# Side-chain preferences in a minibinder against centromere protein X

A tyrosine on a helix of centromere protein X from *Rhizophagus irregularis* marks the site examined here, with helices and a loop of an 89-residue minibinder gathered around it. All structures and binding outcomes below are computed predictions, not measurements.

Target sequence: MPSTPSQSRRRILRRLVKSRQTNMNTDNLIYNHCKLFLQTLAQEANNEAETDNTNVVEEKHVKVALEKVLHEFQG

Starting binder sequence: MSKKKLKLQKAPPKNLNDEELIELAKFAVLAIEVGSLDSEEDEKAYMPLARKFRSLADSAPDDMSDEDFIRLQALADKAEKLVAKKLAQ

In silico complex, binder last:
Amino acid sequence: MPSTPSQSRRRILRRLVKSRQTNMNTDNLIYNHCKLFLQTLAQEANNEAETDNTNVVEEKHVKVALEKVLHEFQG
Amino acid sequence: MSKKKLKLQKAPPKNLNDEELIELAKFAVLAIEVGSLDSEEDEKAYMPLARKFRSLADSAPDDMSDEDFIRLQALADKAEKLVAKKLAQ
């Protein structure tokens, strides 16, 4: 099947990434785990901001949230 | 650049599509960029965050669009470079 130069570059990148990070487990499980990690981090950062009565997430909120989530997710 | 505040939606969506995931990834990279690595506790936090980013990008499903895949890889690269730069200071 012919592929455009842009599609060929993207395919090469995907293969290079997969060969460098050879995880023999299901990539779906890893992806969902990391996606949940980011979602949980954003939730915890928002919770910290609400505790400070603000709707703006600041660095201090993210630092506290990150420590909590890493402990939970074994970062 | 004087970015000391991050803006986030009040409630992250329960089901993340690829666009929403990219926005959360951008938020996490910005958090690394504005964060300080003044202590061992900070180092313990930001290094695992960059590793999770790398794992996320490298495990992305094959049906993710090539555009989103490249963006996610670029964000993971940026996160790793930012952590390395901060640790070198």
């Amino acid at each position: 099947m012919p592929s455009t130069p842009s599609q060929s570059r993207r395919r090469i990148l995907r293969r290079l990434v997969k060969s460098r990070q050879t995880n023999m487990n299901t990539d779906n499980l890893i992806y969902n785990h990391c996606k949940l990690f980011l979602q949980t981090l954003a939730q915890e950062a928002n919770n910290e901001a609400e505790t400070d009565n603000t709707n703006v997430v600041e660095e201090k909120h993210v630092k506290v949230a990150l420590e909590k989530v890493l402990h939970e997710f074994q970062g | 650049m004087s970015k000391k505040k991050l803006k986030l939606q009040k409630a992250p969506p329960k089901n993340l599509n690829d666009e929403e995931l990219i926005e959360l990834a951008k938020f996490a990279v910005l958090a690394i960029e504005v964060g300080s690595l003044d202590s061992e506790e900070d180092e313990k936090a930001y290094m695992p965050l960059a590793r999770k980013f790398r794992s996320l990008a490298d495990s992305a499903p094959d049906d993710m669009s090539d555009e989103d895949f490249i963006r996610l890889q670029a964000l993971a690269d940026k996160a790793e470079k930012l952590v390395a730069k901060k640790l070198a200071q």

That tyrosine is target Y31. Binder helix 2 runs past it toward target F37 and L66, helix 1 reaches target V57 and V62, and helix 3 lies against target R10 and R14. Each candidate mutates the binder and is compared with the reference, the best design so far, which changes only when a candidate outranks it.

## Helices 1 and 2 and the neighbouring loops

K10R/R54P ranks worse than the starting design. In the reference, binder K10 grazes target N46, and binder R54 sits near the like charge of target R20. The candidate has no reliable pose. Proline may disrupt helix 2 enough to outweigh any relief of repulsion, but the two mutations are not tested separately.

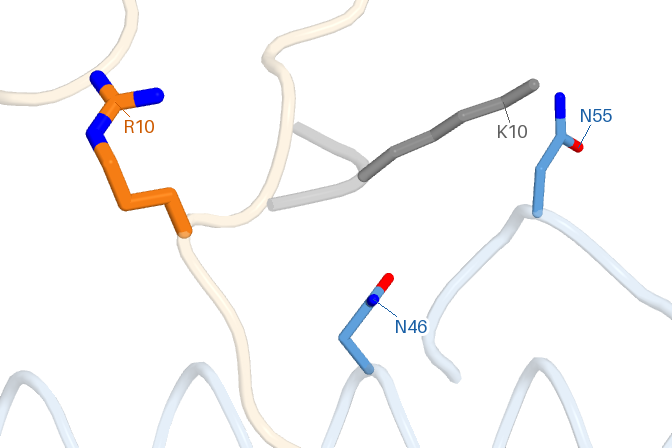
K10R overlaid on the reference pose, with the old side chain in gray, the new one in orange and target N46 and N55 in blue. Only one of the repeated predictions is pictured each time, with dashes for its possible hydrogen bonds; a bond that most other predictions lack is treated as absent in the text.

A31M/S59N ranks better and becomes the reference. On helix 1, A31 touches only target V62, whereas the longer, flexible methionine also reaches target L41 and A45. On helix 2, N59 keeps the serine's packing against target D27, I30 and Y31 but lacks its hydrogen bond to the Y31 backbone. Elsewhere, binder L6 meets target V57 and binder D58 forms a salt bridge with target R20, while binder M64 leaves target Y31. Fuller nonpolar packing is a plausible cause, though this pair alone cannot assign credit.

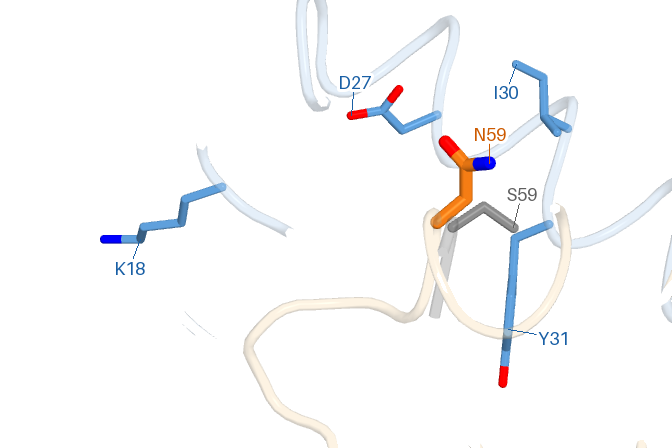
S59N with target K18, D27, I30 and Y31.

L49V, in helix 2, ranks about the same and is not kept. Valine retains the contacts with target F37 and L66 but falls short of target L41, so a slightly smaller nonpolar residue appears to be tolerated.

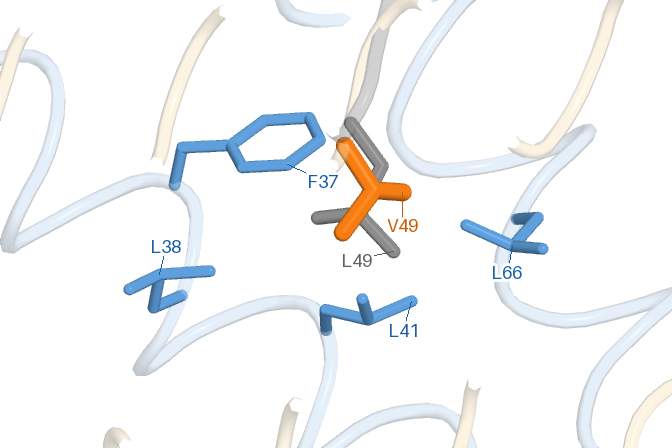
L49V with target F37, L38, L41 and L66.

The predicted effect of the reversion N59S is neutral, and N59 stays. Serine regains the hydrogen bond to the backbone of target Y31 and keeps the same packing partners. Because this candidate differs from the start only by A31M, the methionine most likely accounts for the earlier gain.

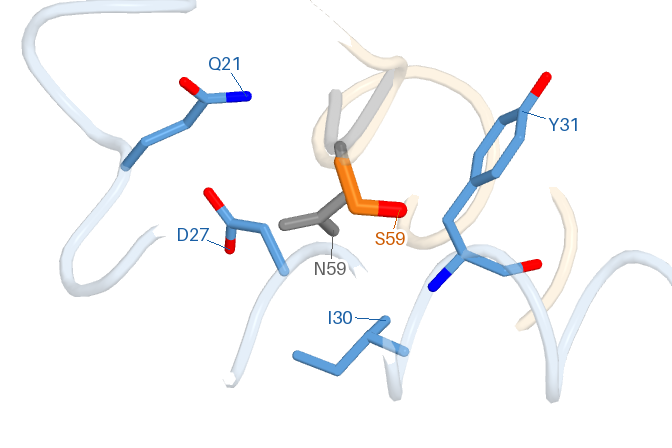
N59S with target Q21, D27, I30 and Y31.

P61K is expected to hurt greatly. In the loop after helix 2, P61 rests against target Y31; with lysine, the binder cannot be placed with confidence. Proline probably supplies both a compact nonpolar surface and a restrained backbone, which a flexible, charged residue would not.

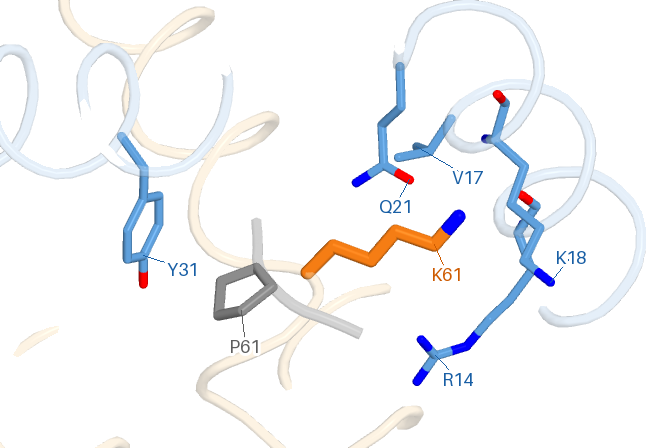
P61K overlaid on the reference pose, with target R14, K18 and Y31.

K7H leaves the ranking essentially unchanged and is not adopted. Both side chains only brush target N55 from the binder's N-terminal loop, consistent with a peripheral position.

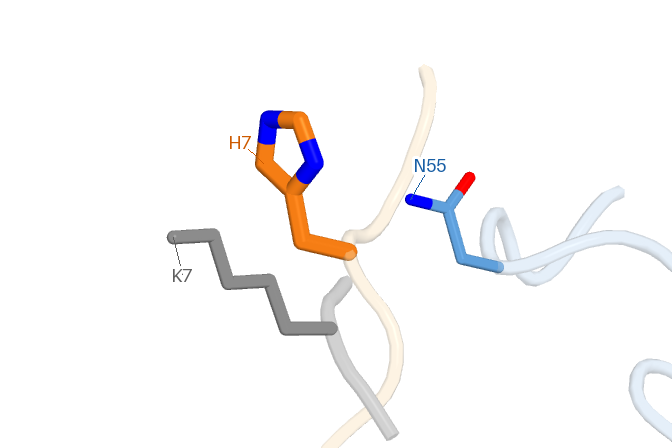
K7H with target N55.

For L56E, the predicted effect is strongly negative. L56 projects from helix 2 onto target Y31, C34 and K35, and the candidate yields no dependable pose. The likely cost is burying a carboxylate where leucine fits, which even the nearby target lysine seems unable to offset.

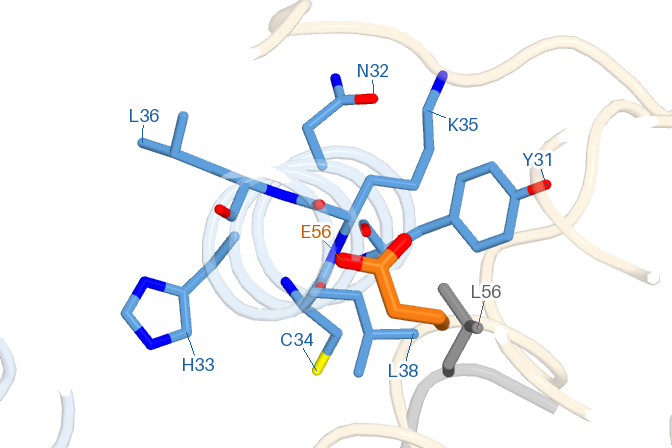
L56E overlaid on the reference pose, with target Y31, C34, K35 and L38.

L49P ranks far worse. The leucine contacts target F37, L41 and L66, while the proline candidate has no well-defined placement. Since valine is tolerated here, the penalty more likely comes from distortion of helix 2 than from a smaller side chain: proline lacks the amide hydrogen that helical hydrogen bonding needs.

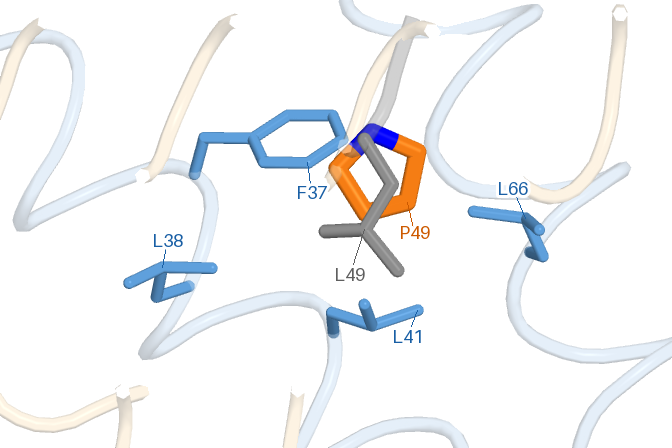
L49P overlaid on the reference pose, with target F37, L38, L41 and L66.

L6S/M31A is expected to hurt. Binder L6 lies against target V57 and shares a backbone hydrogen bond with it, whereas serine only skims target V56. Alanine at position 31 keeps target V62 but gives up L41 and A45. The result agrees with a useful role for methionine, although either mutation may contribute.

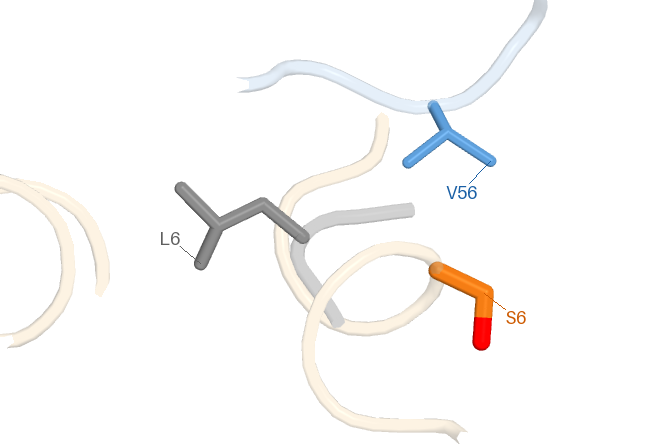
L6S with target V56, the old binder overlaid on the new pose.

## Helix 3 and the segment leading into it

P61W has a negative predicted effect. Tryptophan trades the packing against target Y31 for target K18 and a backbone hydrogen bond to target R14. Binder M64 loses its own bond to R14, and binder L49 loses target L66. Together with P61K, this suggests that the loop suits proline's compact ring better than a long side chain.

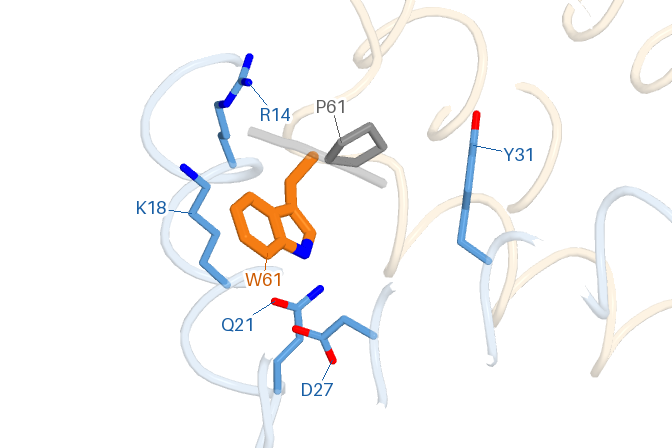
P61W with target R14, K18 and Y31.

F69Y ranks level with the reference and is not kept. On helix 3, F69 covers target L13, R14 and V17, while tyrosine makes only glancing contact with target I12 and R15. The salt bridges from binder D58 and D66 to target R20 and R14 disappear, as does the backbone bond from binder M64 to R14. These polar contacts may therefore contribute little.

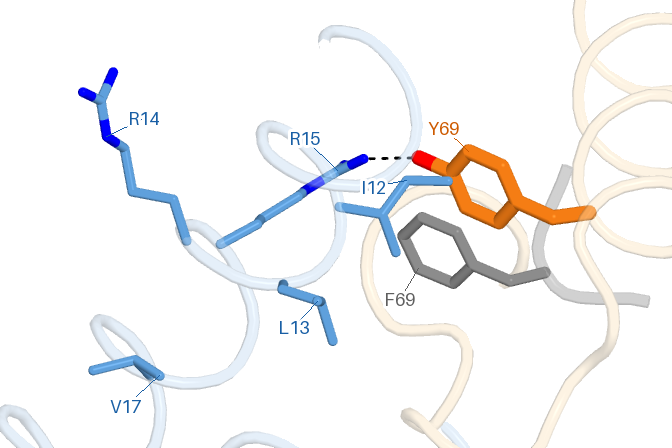
F69Y with target I12, L13, R14, R15 and V17.

F53I is expected to help, and it joins the reference. At this helix 2 position, phenylalanine has no consistent target contact, and isoleucine only just reaches target L38. So light a contact does not explain the gain; a better fit within the binder is one possibility.

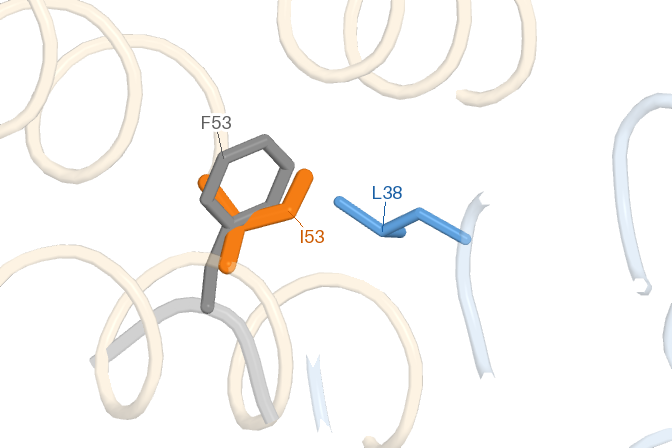
F53I with target L38.

F69Y, now alongside I53, again has a neutral predicted effect, and F69 stays. Phenylalanine contacts target L13 and R14 in this reference, while tyrosine shifts to target R10. The position seems to accept either aromatic ring without requiring one exact placement.

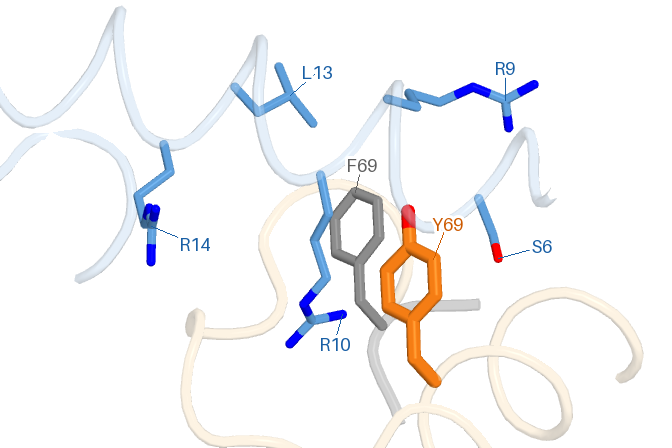
F69Y with target R10, L13 and R14.

## Helix 1, its flanking loops and the Y31 side of the target

P12D/F27D ranks far worse. In the reference, binder P12 lies against target Q39 and Q43, and binder F27, on helix 1, against target A42. No credible pose emerges with the aspartates. Replacing nonpolar packing with charge is a likely cause, but the share of each mutation is unknown.

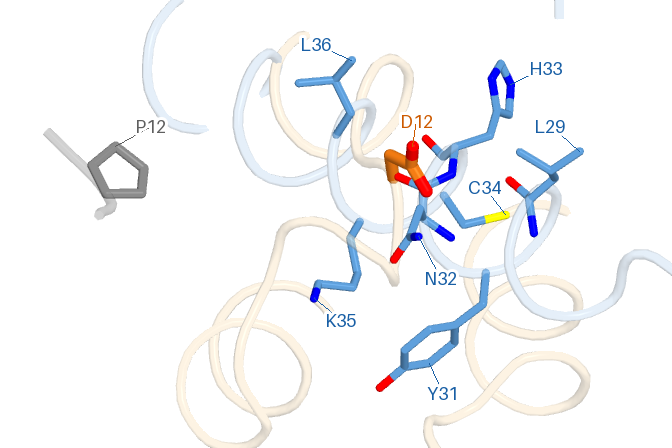
P12D overlaid on the reference pose, with target Y31, N32, C34 and K35.

The predicted effect of G35A is positive, making this candidate the reference. In the loop after helix 1, glycine and alanine both only graze target E59, although binder F27 now also meets target V57. Alanine narrows the range of backbone conformations, so it may act by steadying the loop.

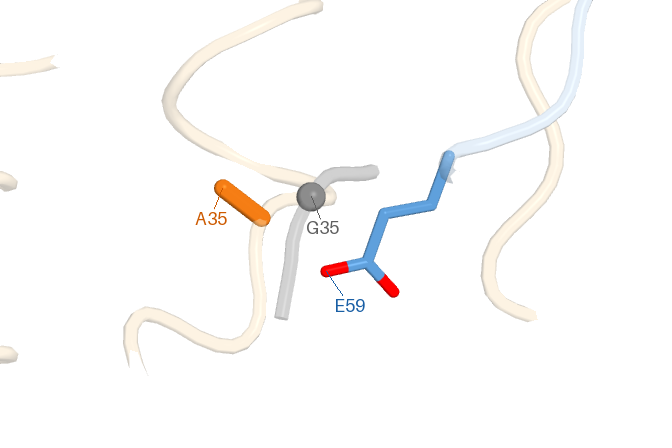
G35A with target E59.

A57I/F69H is expected to hurt severely. A57, in helix 2, makes no regular target contact, and F69 lies on target L13, R14 and V17; the candidate's placement is uncertain. Isoleucine could crowd the binder's fold, or the more polar histidine could suit that patch poorly, and this pair cannot distinguish the two.

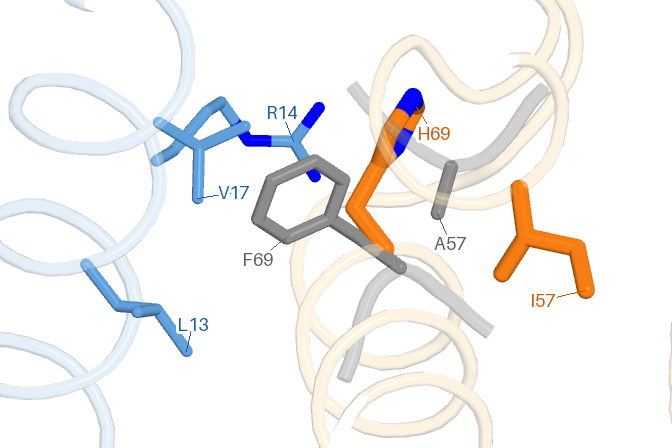
A57I/F69H overlaid on the reference pose, with target L13, R14 and V17.

M31V/S55Y has a strongly negative predicted effect. Valine keeps the methionine's contacts with target L41 and V62. On helix 2, S55 scarcely reaches target I30 and C34, whereas tyrosine presses against both and against target Y31. Binder F27 and A45 gain packing, but binder L21, Y46 and L49 lose target Y31, V62 and L66, respectively. This suggests that the binder shifts to a poorer overall fit, with neither mutation isolated as the cause.

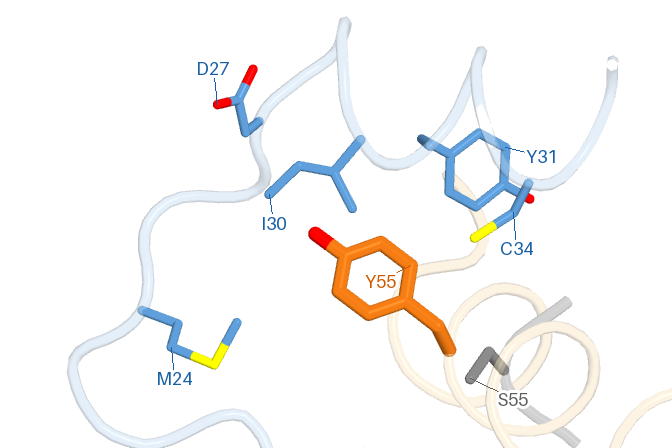
S55Y with target D27, I30, Y31 and C34.

L37V ranks worse. Neither residue makes lasting contact with the target from the loop between helices 1 and 2. Binder F27 trades target V57 for target A45, binder P61 loses a backbone hydrogen bond to target R14, and binder D38 pairs with target K63 while nearing the like charge of target E59. The effect is presumably indirect, perhaps through loop shape.

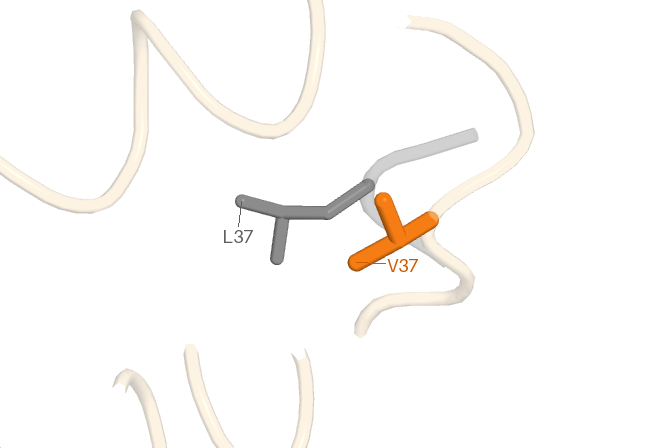
L37V, with no target residue near enough to be drawn.

## The interface as a whole

The best design carries A31M/G35A/F53I/S59N. It ranks far better than the start, and its interface is predicted with confidence.

Final binder sequence: MSKKKLKLQKAPPKNLNDEELIELAKFAVLMIEVASLDSEEDEKAYMPLARKIRSLADNAPDDMSDEDFIRLQALADKAEKLVAKKLAQ

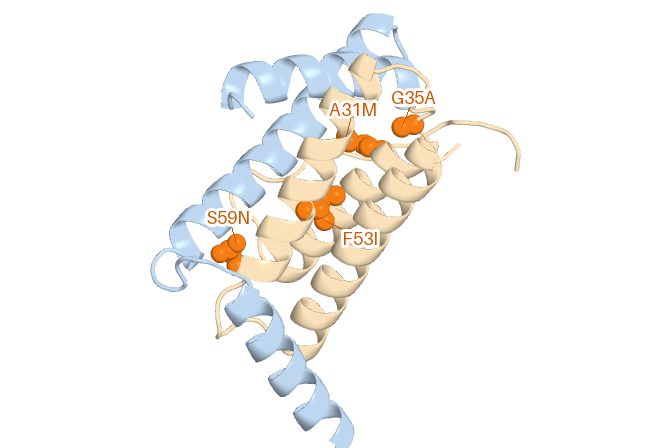
The final complex, with the target in pale blue, the binder in pale orange and the side chains that differ from the start as orange spheres.

The predictions favor nonpolar coverage of two adjoining patches. Around target Y31, they favor leucine at binder position 56 and proline at 61, with either serine or asparagine at 59. Across target L41, V62 and L66, they favor a long methionine at binder position 31 and leucine or valine at 49. Isoleucine at 53, which rests on target L38 in the final model, is preferred to phenylalanine. In the loop after helix 1, alanine at 35 and leucine at 37 are favored despite little direct contact. Position 69 accepts phenylalanine or tyrosine, while the case for keeping binder L6, P12 and F27 rests on paired mutations.

The predictions disfavor charge at binder positions 56 and 61, tryptophan at 61 and new prolines at the tested sites in helix 2. Added bulk at 55 or 57 also warrants caution, although neither is tested alone.